# Fitting a nanobody to a DUF5615 domain

Lysine and arginine pose a double problem for a binder: their tips are positively charged, but their stems are largely hydrocarbon. The site on this archaeal DUF5615 domain-containing protein spreads such residues across a helical face and a neighbouring strand. All structures and outcomes here are model predictions, untested by experiment.

Target sequence: MKFLLDANLPYSSADIFKNFNHKTEHSRKIGLGKVTDKEIIKYAIKNNQILVTKDLGFGDIRKYPIKEHKGIIILRVPFYYVAKQINEVLFNFLESIKKRKIEIENSLTIIEINKFRIRK

Starting nanobody: QVQLQESGGGLEQPGGSLRLSCATSGVTGRIVTIGWYRQAPGKQRELVATFDDEGFTDYADFVEGRFTISRDNAKNTVYLQMNGLRPEDTAVYYCHAVVEGRRTGEYYHYWGQGTQVTVSS

Modelled complex:
């Protein structure tokens, strides 16, 4: 799968996705660190990428209809989590979907510390 | 409340055997995946063996046929039989489960507290 990490995620989070054999870009490394929410999701759609973000605003399905994107993952963790804790949550999520082959493309996924929910 | 309780760890000699147990309780949803991970000091937690909801098993390459995962549904317990132990198997072994909740698309992960396995050199 292909992922685009929003600017609010650690650079090191890209390595977590790459270790699961996913093609991954970080928005700050490709010059998209200061773009609008509409610009970042438009780029992800054009490049067949699942957007990964901590911005809860992307969860508004009236604003971002599920049929119009390739997937959005929202990470809902405490604001004080640092890269290590964020990456552990991401590792646990990616491991869980790999084993069951849970489909996250063309969906809205909300990841919490011990729980995730997929809406299609 | 879901609980995963590991037991059966300990100190063993190279070539020896241990049997780990993971007792599950409080599960109200369907267990999608259950299995074993390990973490040695200074290393990332890594898969050892899993059992899925269709009865298939998956093993990490380093297991090399030495470990066997099994399940006793009547006792709500998953086992890891560890044979041919090596010093590099020294780690804390964790039980891990993925449970599908009552709503489709809702998933929970649970980790046990871990059990120490030490293989002397």
């Amino acid at each position: 799968m292909k992922f685009l990490l929003d600017a609010n995620l650690p650079y090191s989070s890209a390595d977590i996705f790459k270790n699961f054999n996913h093609k991954t870009e970080h928005s700050r490394k490709i010059g998209l660190g200061k773009v609008t929410d509409k610009e970042i999701i438009k780029y992800a759609i054009k490049n067949n990428q699942i957007l990964v973000t901590k911005d809860l605003g992307f969860g508004d399905i009236r604003k971002y209809p599920i049929k119009e994107h390739k997937g959005i993952i929202i990470l809902r963790v405490p604001f004080y989590y640092v890269a290590k804790q964020i990456n552990e949550v991401l590792f646990n999520f990616l491991e869980s979907i790999k084993k069951r082959k849970i489909e996250i493309e063309n969906s809205l996924t909300i990841i919490e510390i011990n729980k995730f929910r997929i809406r299609k | 409340q879901v609980q995963l309780q590991e037991s059966g760890g300990g100190l063993e000699q190279p070539g020896g055997s241990l049997r780990l147990s993971c007792a599950t309780s409080g599960v109200t949803g369907r267990i999608v995946t259950i299995g074993w991970y390990r973490q040695a000091p200074g290393k990332q937690r890594e898969l050892v063996a899993t059992f899925d909801d269709e009865g298939f098993t998956d093993y990490a390459d380093f297991v090399e046929g030495r470990f066997t995962i099994s399940r006793d549904n009547a006792k709500n317990t998953v086992y890891l039989q560890m044979n041919g132990l090596r010093p590099e198997d020294t780690a804390v072994y964790y039980c891990h489960a993925v449970v599908e909740g009552r709503r489709t698309g809702e998933y929970y992960h649970y980790w046990g507290q871990g059990t120490q396995v030490t293989v002397s050199s």

Numbering runs sequentially along each chain, not by an antibody scheme. Initially, the binder's CDR1 and CDR2 loops meet target K99 and R100, while CDR3 pairs with the target backbone from N114 to I118. Each candidate is made from, and compared with, the incumbent, the best design so far.

## The basic residues of strand and helix

Is E106K better than the starting design, worse, or a tie? Worse, by prediction. Binder E106 forms a salt bridge with target K115, and with lysine there the candidate cannot be placed reliably. Turning attraction into repulsion is the likely cause.

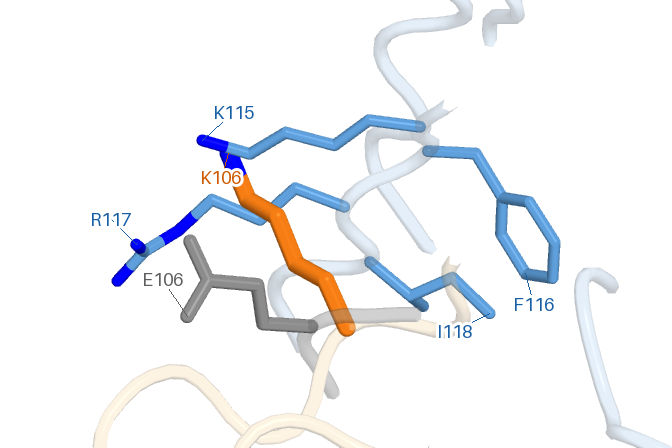
E106K, laid onto the earlier design's pose, with the old side chain gray, the new one orange, and target K115, F116, R117 and I118 blue. In every panel, a dashed line is a polar contact in that particular model; the discussion ignores those that don't recur across predictions.

Does T33D favour binding or disfavour it? It is predicted to favour it, and becomes the incumbent. Threonine simply rests against target K99, whereas aspartate forms a salt bridge with it and also touches target R100. Complementary charge plausibly explains the gain.

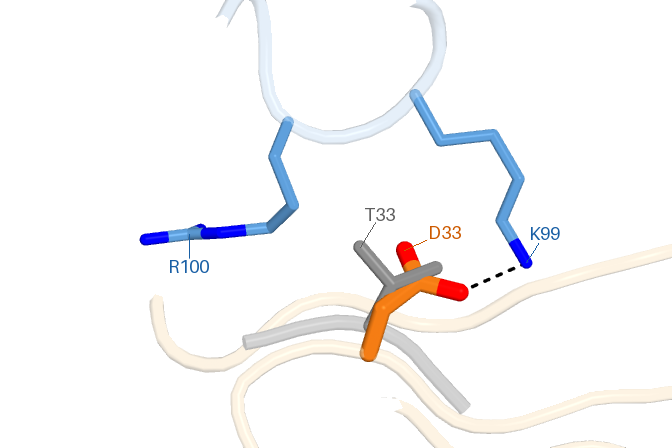
T33D beside target K99 and R100.

Does R103W give the target a stronger partner? No, a weaker one is predicted. The arginine lies near the like charges of target K115 and R117, but also leans on R117. Tryptophan finds no lasting contact, and binder T104 loses its backbone hydrogen bond to R117. These losses apparently outweigh any relief from repulsion.

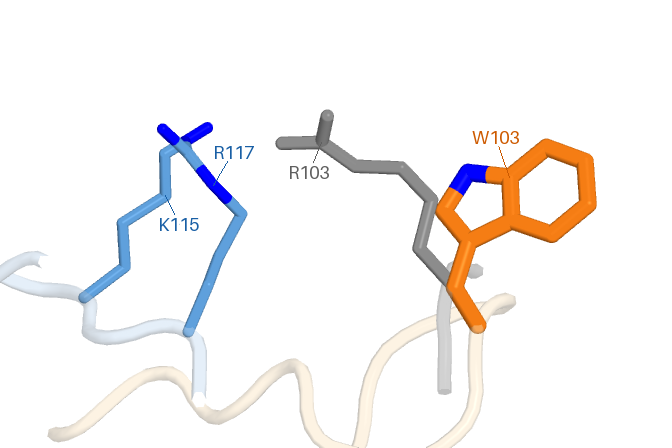
R103W with target K115 and R117.

## Around target R100

How does D53N compare with the incumbent? It probably matches it, and is not kept. A salt bridge to target R100 becomes a hydrogen bond, suggesting that this position does not need its charge.

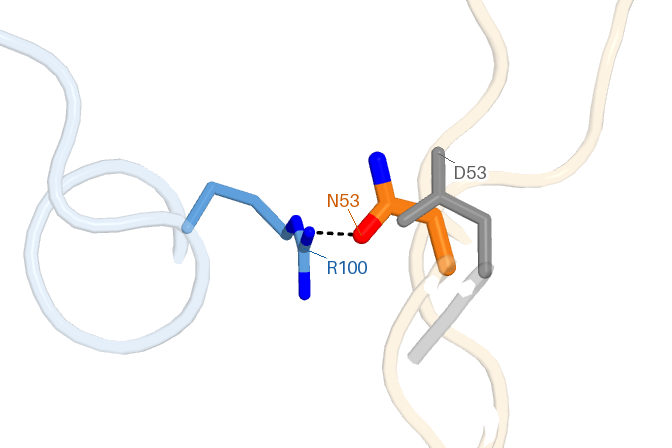
D53N with target R100.

Better, worse or a tie: which describes V32E? The prediction is worse. Valine sits against target R100, and glutamate replaces that contact with a salt bridge. The bridge may not repay the cost of stripping water from a carboxylate right beside binder D33.

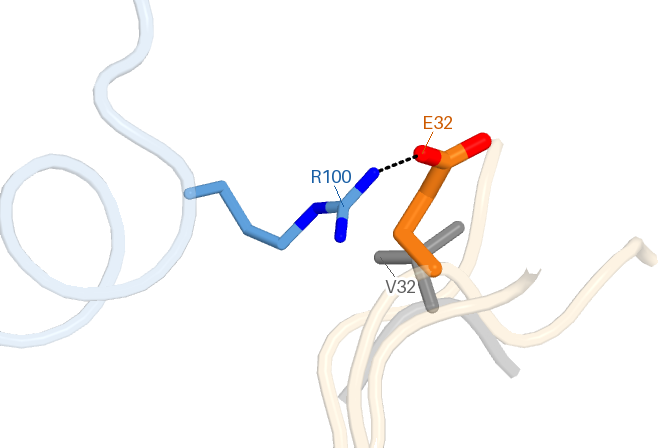
V32E beside target R100.

## The CDR3 backbone and CDR2

Does G105D help binding or hinder it? It hinders predicted binding severely. Glycine makes a main-chain hydrogen bond with target I118, while the aspartate candidate has no dependable bound arrangement. The pairing may rely on glycine's small size or conformational freedom.

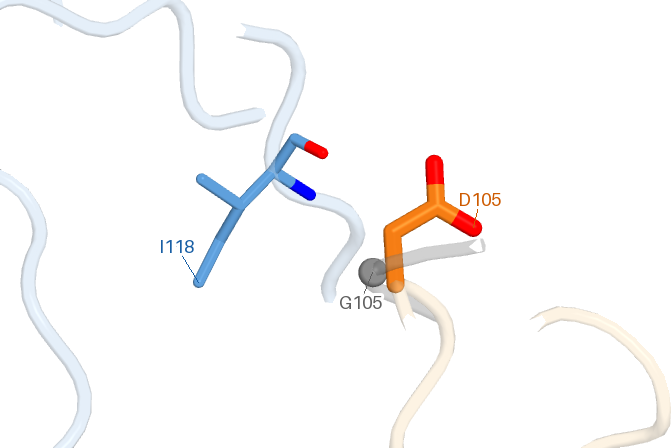
G105D with target I118.

Would D53S make a stronger partner? No, an equivalent one in the model, so aspartate stays. Serine gives up the salt bridge to target R100 and makes no persistent contact instead, further evidence that this bridge is dispensable.

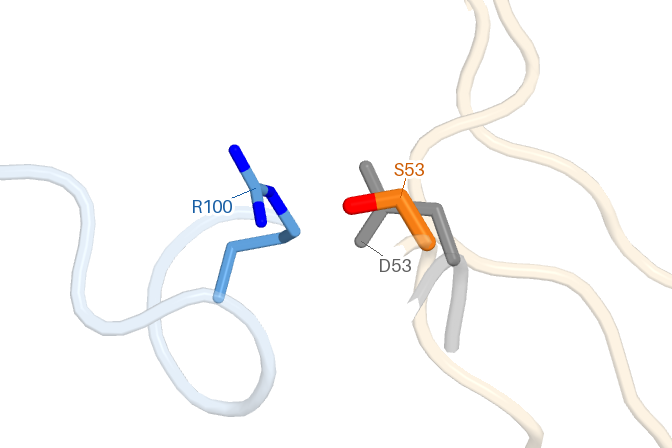
D53S with target R100.

How do D53G and Y107H fare together? They probably fall far short of the incumbent. Binder D53 bridges to target R100, while binder Y107 lies against target I102 and F116 and bonds to the F116 backbone. The candidate has no reliable placement. Earlier tolerance at position 53 points to the lost tyrosine, although neither substitution is tested alone.

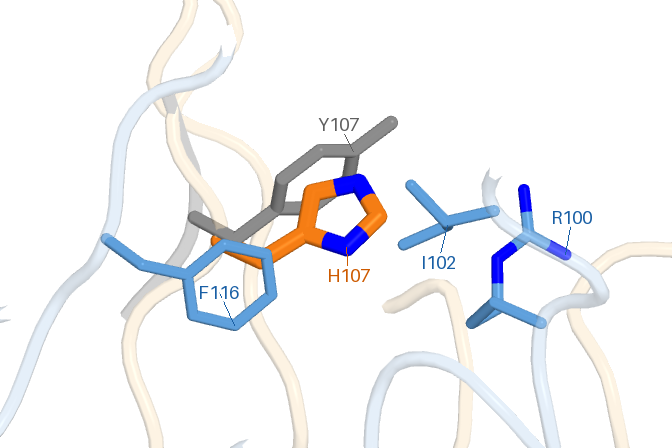
Y107H, laid onto the earlier design's pose, with target R100, I102 and F116.

## Along CDR3

Should H109M be tagged better, worse or a tie? Better, by prediction, and it is carried forward. Methionine trades histidine's hydrogen bond to target S96 for packing, adds contact with target K115, and keeps N92, N114 and F116, including the backbone bond to N114. Binder H96 also gains a hydrogen bond to target N92. A flexible, nonpolar chain seems to fit better between helix and strand.

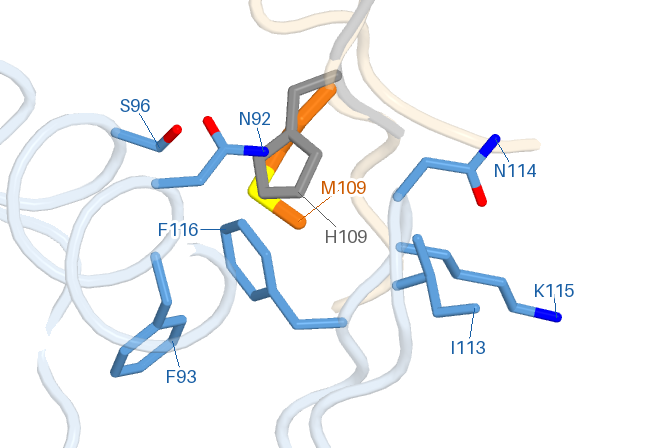
H109M among target N92, S96, N114, K115 and F116.

Do E100W and Y108F together favour binding? They are predicted to disfavour it heavily. Binder position 100 has no stable target contact before or after, and phenylalanine touches target K115 as tyrosine does. Elsewhere, binder R103 leaves target R117, and binder G105 loses its backbone bond to target I118. The loop may shift, but neither substitution can be singled out.

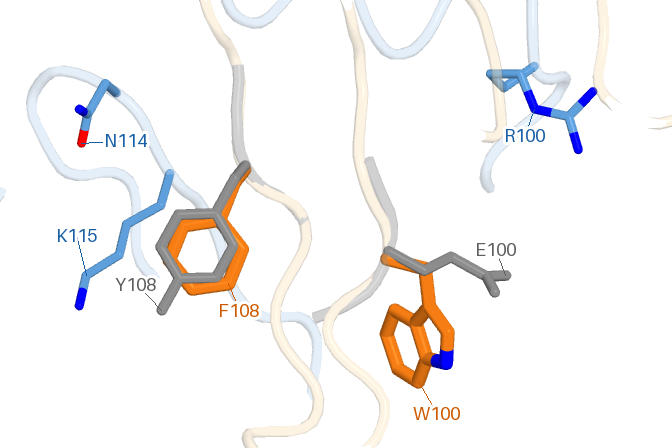
Y108F and E100W with target R100, N114 and K115.

Does T104P offer the target a stronger partner? No, the modelled partner is equivalent, and threonine stays. Either residue only grazes target R117 and I118, so little seems to depend on this side chain.

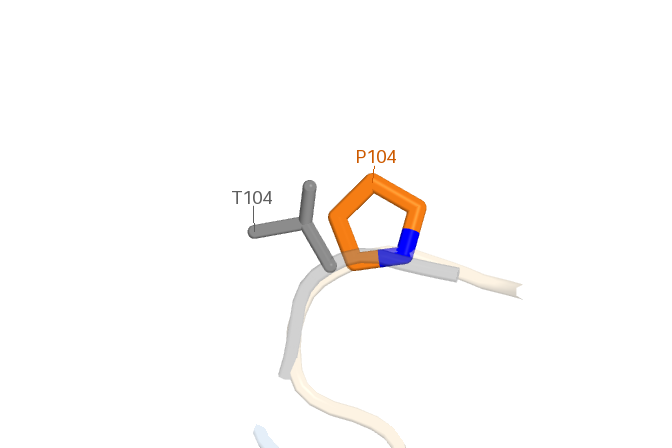
T104P, with no target residue near enough to draw.

## The helical face

How does D52W affect the binder? It probably underperforms the incumbent. Aspartate touches target K99, and tryptophan reaches R100 as well, while binder E54 gains a salt bridge to R100. However, K99 loses its hydrogen bond with binder T50 and its packing with binder D58. The bulky ring may disturb the arrangement around that lysine.

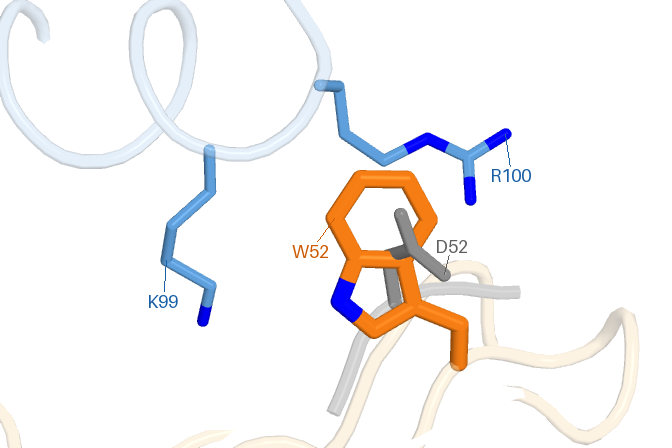
D52W beside target K99 and R100.

Is T50S with V98L better, worse or a tie? Better in the model, and both substitutions join the incumbent. Serine keeps a hydrogen bond to target K99, though not threonine's backbone bond. Where valine meets only target S96, leucine also reaches R100 and F116. Fuller packing is a plausible explanation, but this comparison cannot divide the credit.

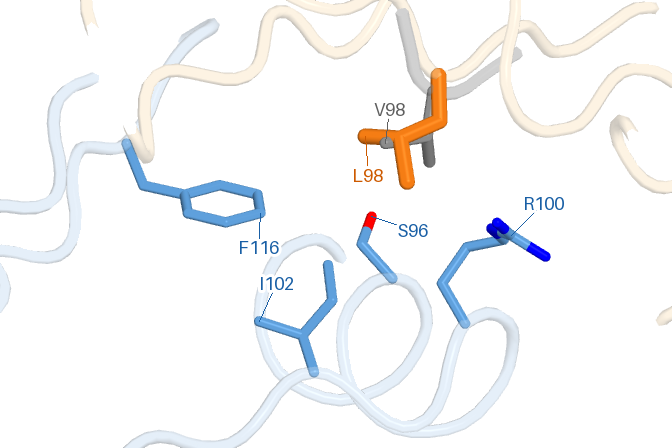
V98L among target S96, R100, I102 and F116.

Does V32L favour binding or disfavour it? Neither, by prediction, so valine stays. Leucine preserves both the packing and the backbone hydrogen bond with target R100, while binder D33 loses its contact there. Given the glutamate result, nonpolar character appears to matter more than exact size.

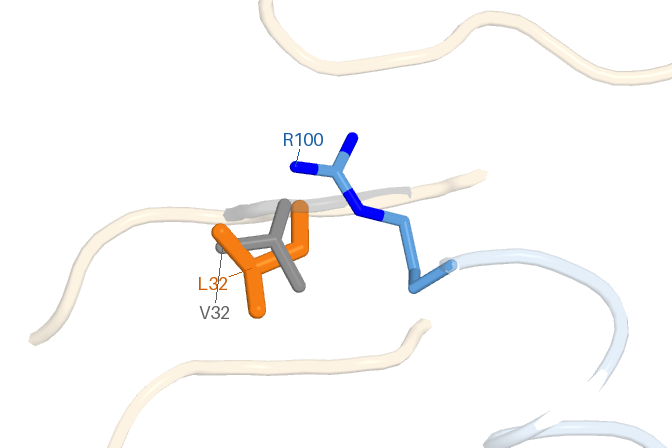
V32L beside target R100.

Is R30K a stronger partner for the target? No, it is computed to be equivalent, and is not kept. Arginine sits near the like charge of target R100, whereas lysine makes no sustained contact. Any repulsion here seems to cost little.

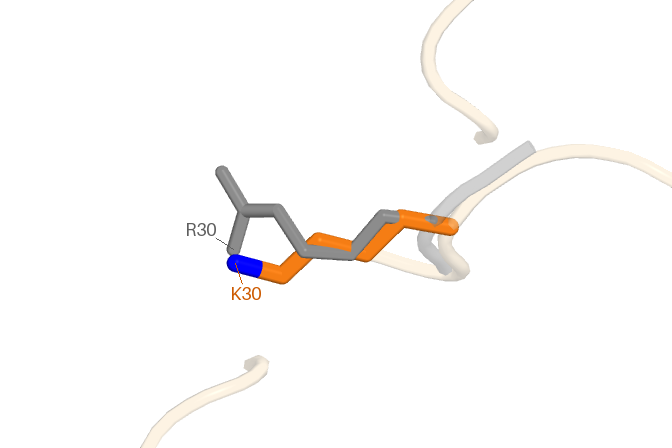
R30K, with no target residue close enough to show.

How do V32L and S50T together compare with the incumbent? They probably match it, and neither is retained. Leucine again keeps valine's contacts with target R100, and threonine adds packing to the hydrogen bond with target K99. Binder D33 and L98 lose touch with target R100 and F116, respectively. Since V32L alone also ties, restoring threonine looks neutral, suggesting that V98L drives the earlier gain.

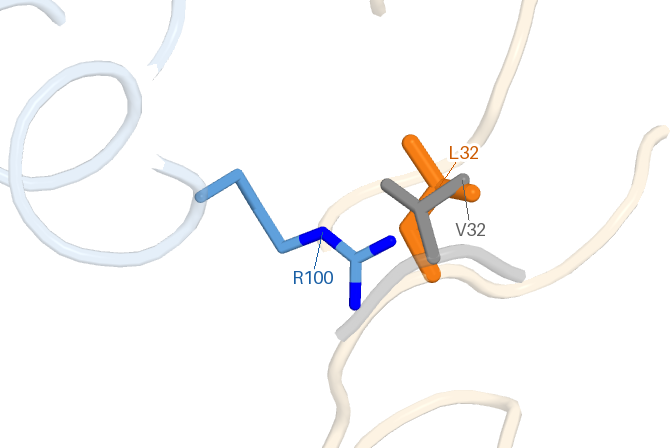
V32L with target R100.

## Target I118 and the flanking salt bridges

Which tag fits G105F with E106Q: better, worse or tie? Far worse, by prediction. Phenylalanine keeps the backbone bond to target I118 and adds packing against I118 and K120. Glutamine, however, loses the salt bridge to target K115 and only brushes F116 and R117, while binder R103 and T104 lose contacts with R117. Either substitution could be responsible.

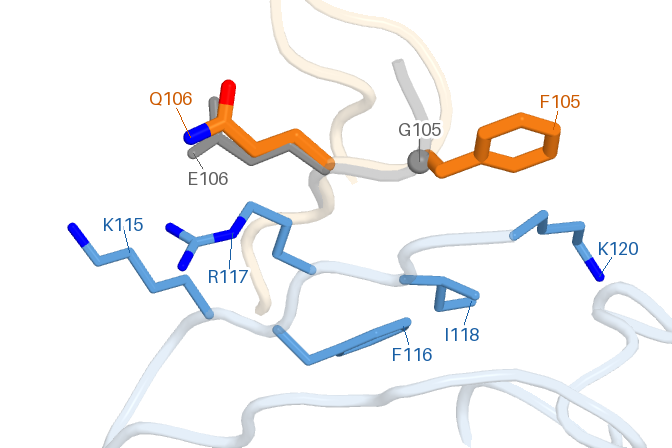
G105F and E106Q with target K115, F116, R117, I118 and K120.

Do D33E and G105T together help binding or hinder it? They are expected to hinder it greatly. Glutamate still touches target K99 but loses aspartate's salt bridge and its contact with target R100. Threonine retains the backbone bond to target I118, yet binder R103 moves off target K115 and R117. An overlong acid, a strained loop or both may explain the drop.

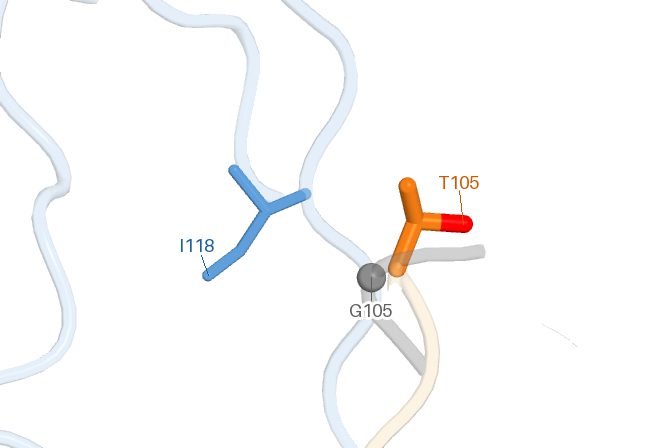
G105T beside target I118.

## The interface as a whole

The best design carries T33D, T50S, V98L and H109M. It is predicted to be far better than the start, with a confidently modelled interface.

Final sequence: QVQLQESGGGLEQPGGSLRLSCATSGVTGRIVDIGWYRQAPGKQRELVASFDDEGFTDYADFVEGRFTISRDNAKNTVYLQMNGLRPEDTAVYYCHALVEGRRTGEYYMYWGQGTQVTVSS

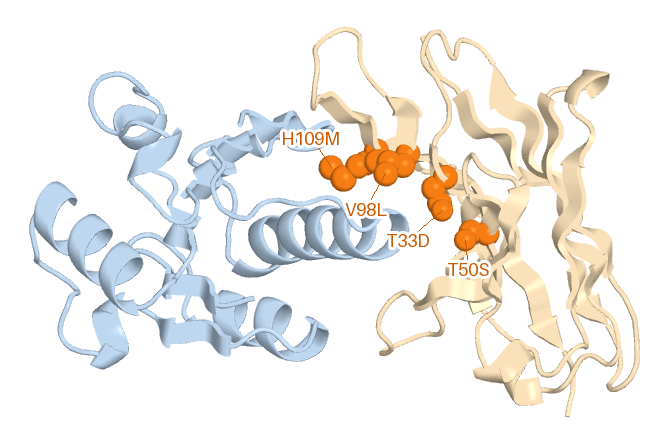
The final complex, with the target pale blue, the binder pale orange, and side chains that differ from the start as orange spheres.

On the helical face, the predictions favour surrounding target K99 with aspartate at binder position 33, the existing D58, and a small hydroxyl side chain at 50. Binder position 32 suits valine or leucine. Between helix and strand, they favour nonpolar reach from M109 and, probably, L98.

Along the strand, they favour preserving the backbone pairing through binder positions 105, 107 and 109, with glycine at 105, glutamate at 106 facing target K115, and probably tyrosine at 107. Binder positions 30, 53 and 104 tolerate the single substitutions tried. The predictions argue against tryptophan at 52 or 103, lysine at 106, and an acid at 32 or 105: even on this basic surface, negative charge appears to help only where it fits.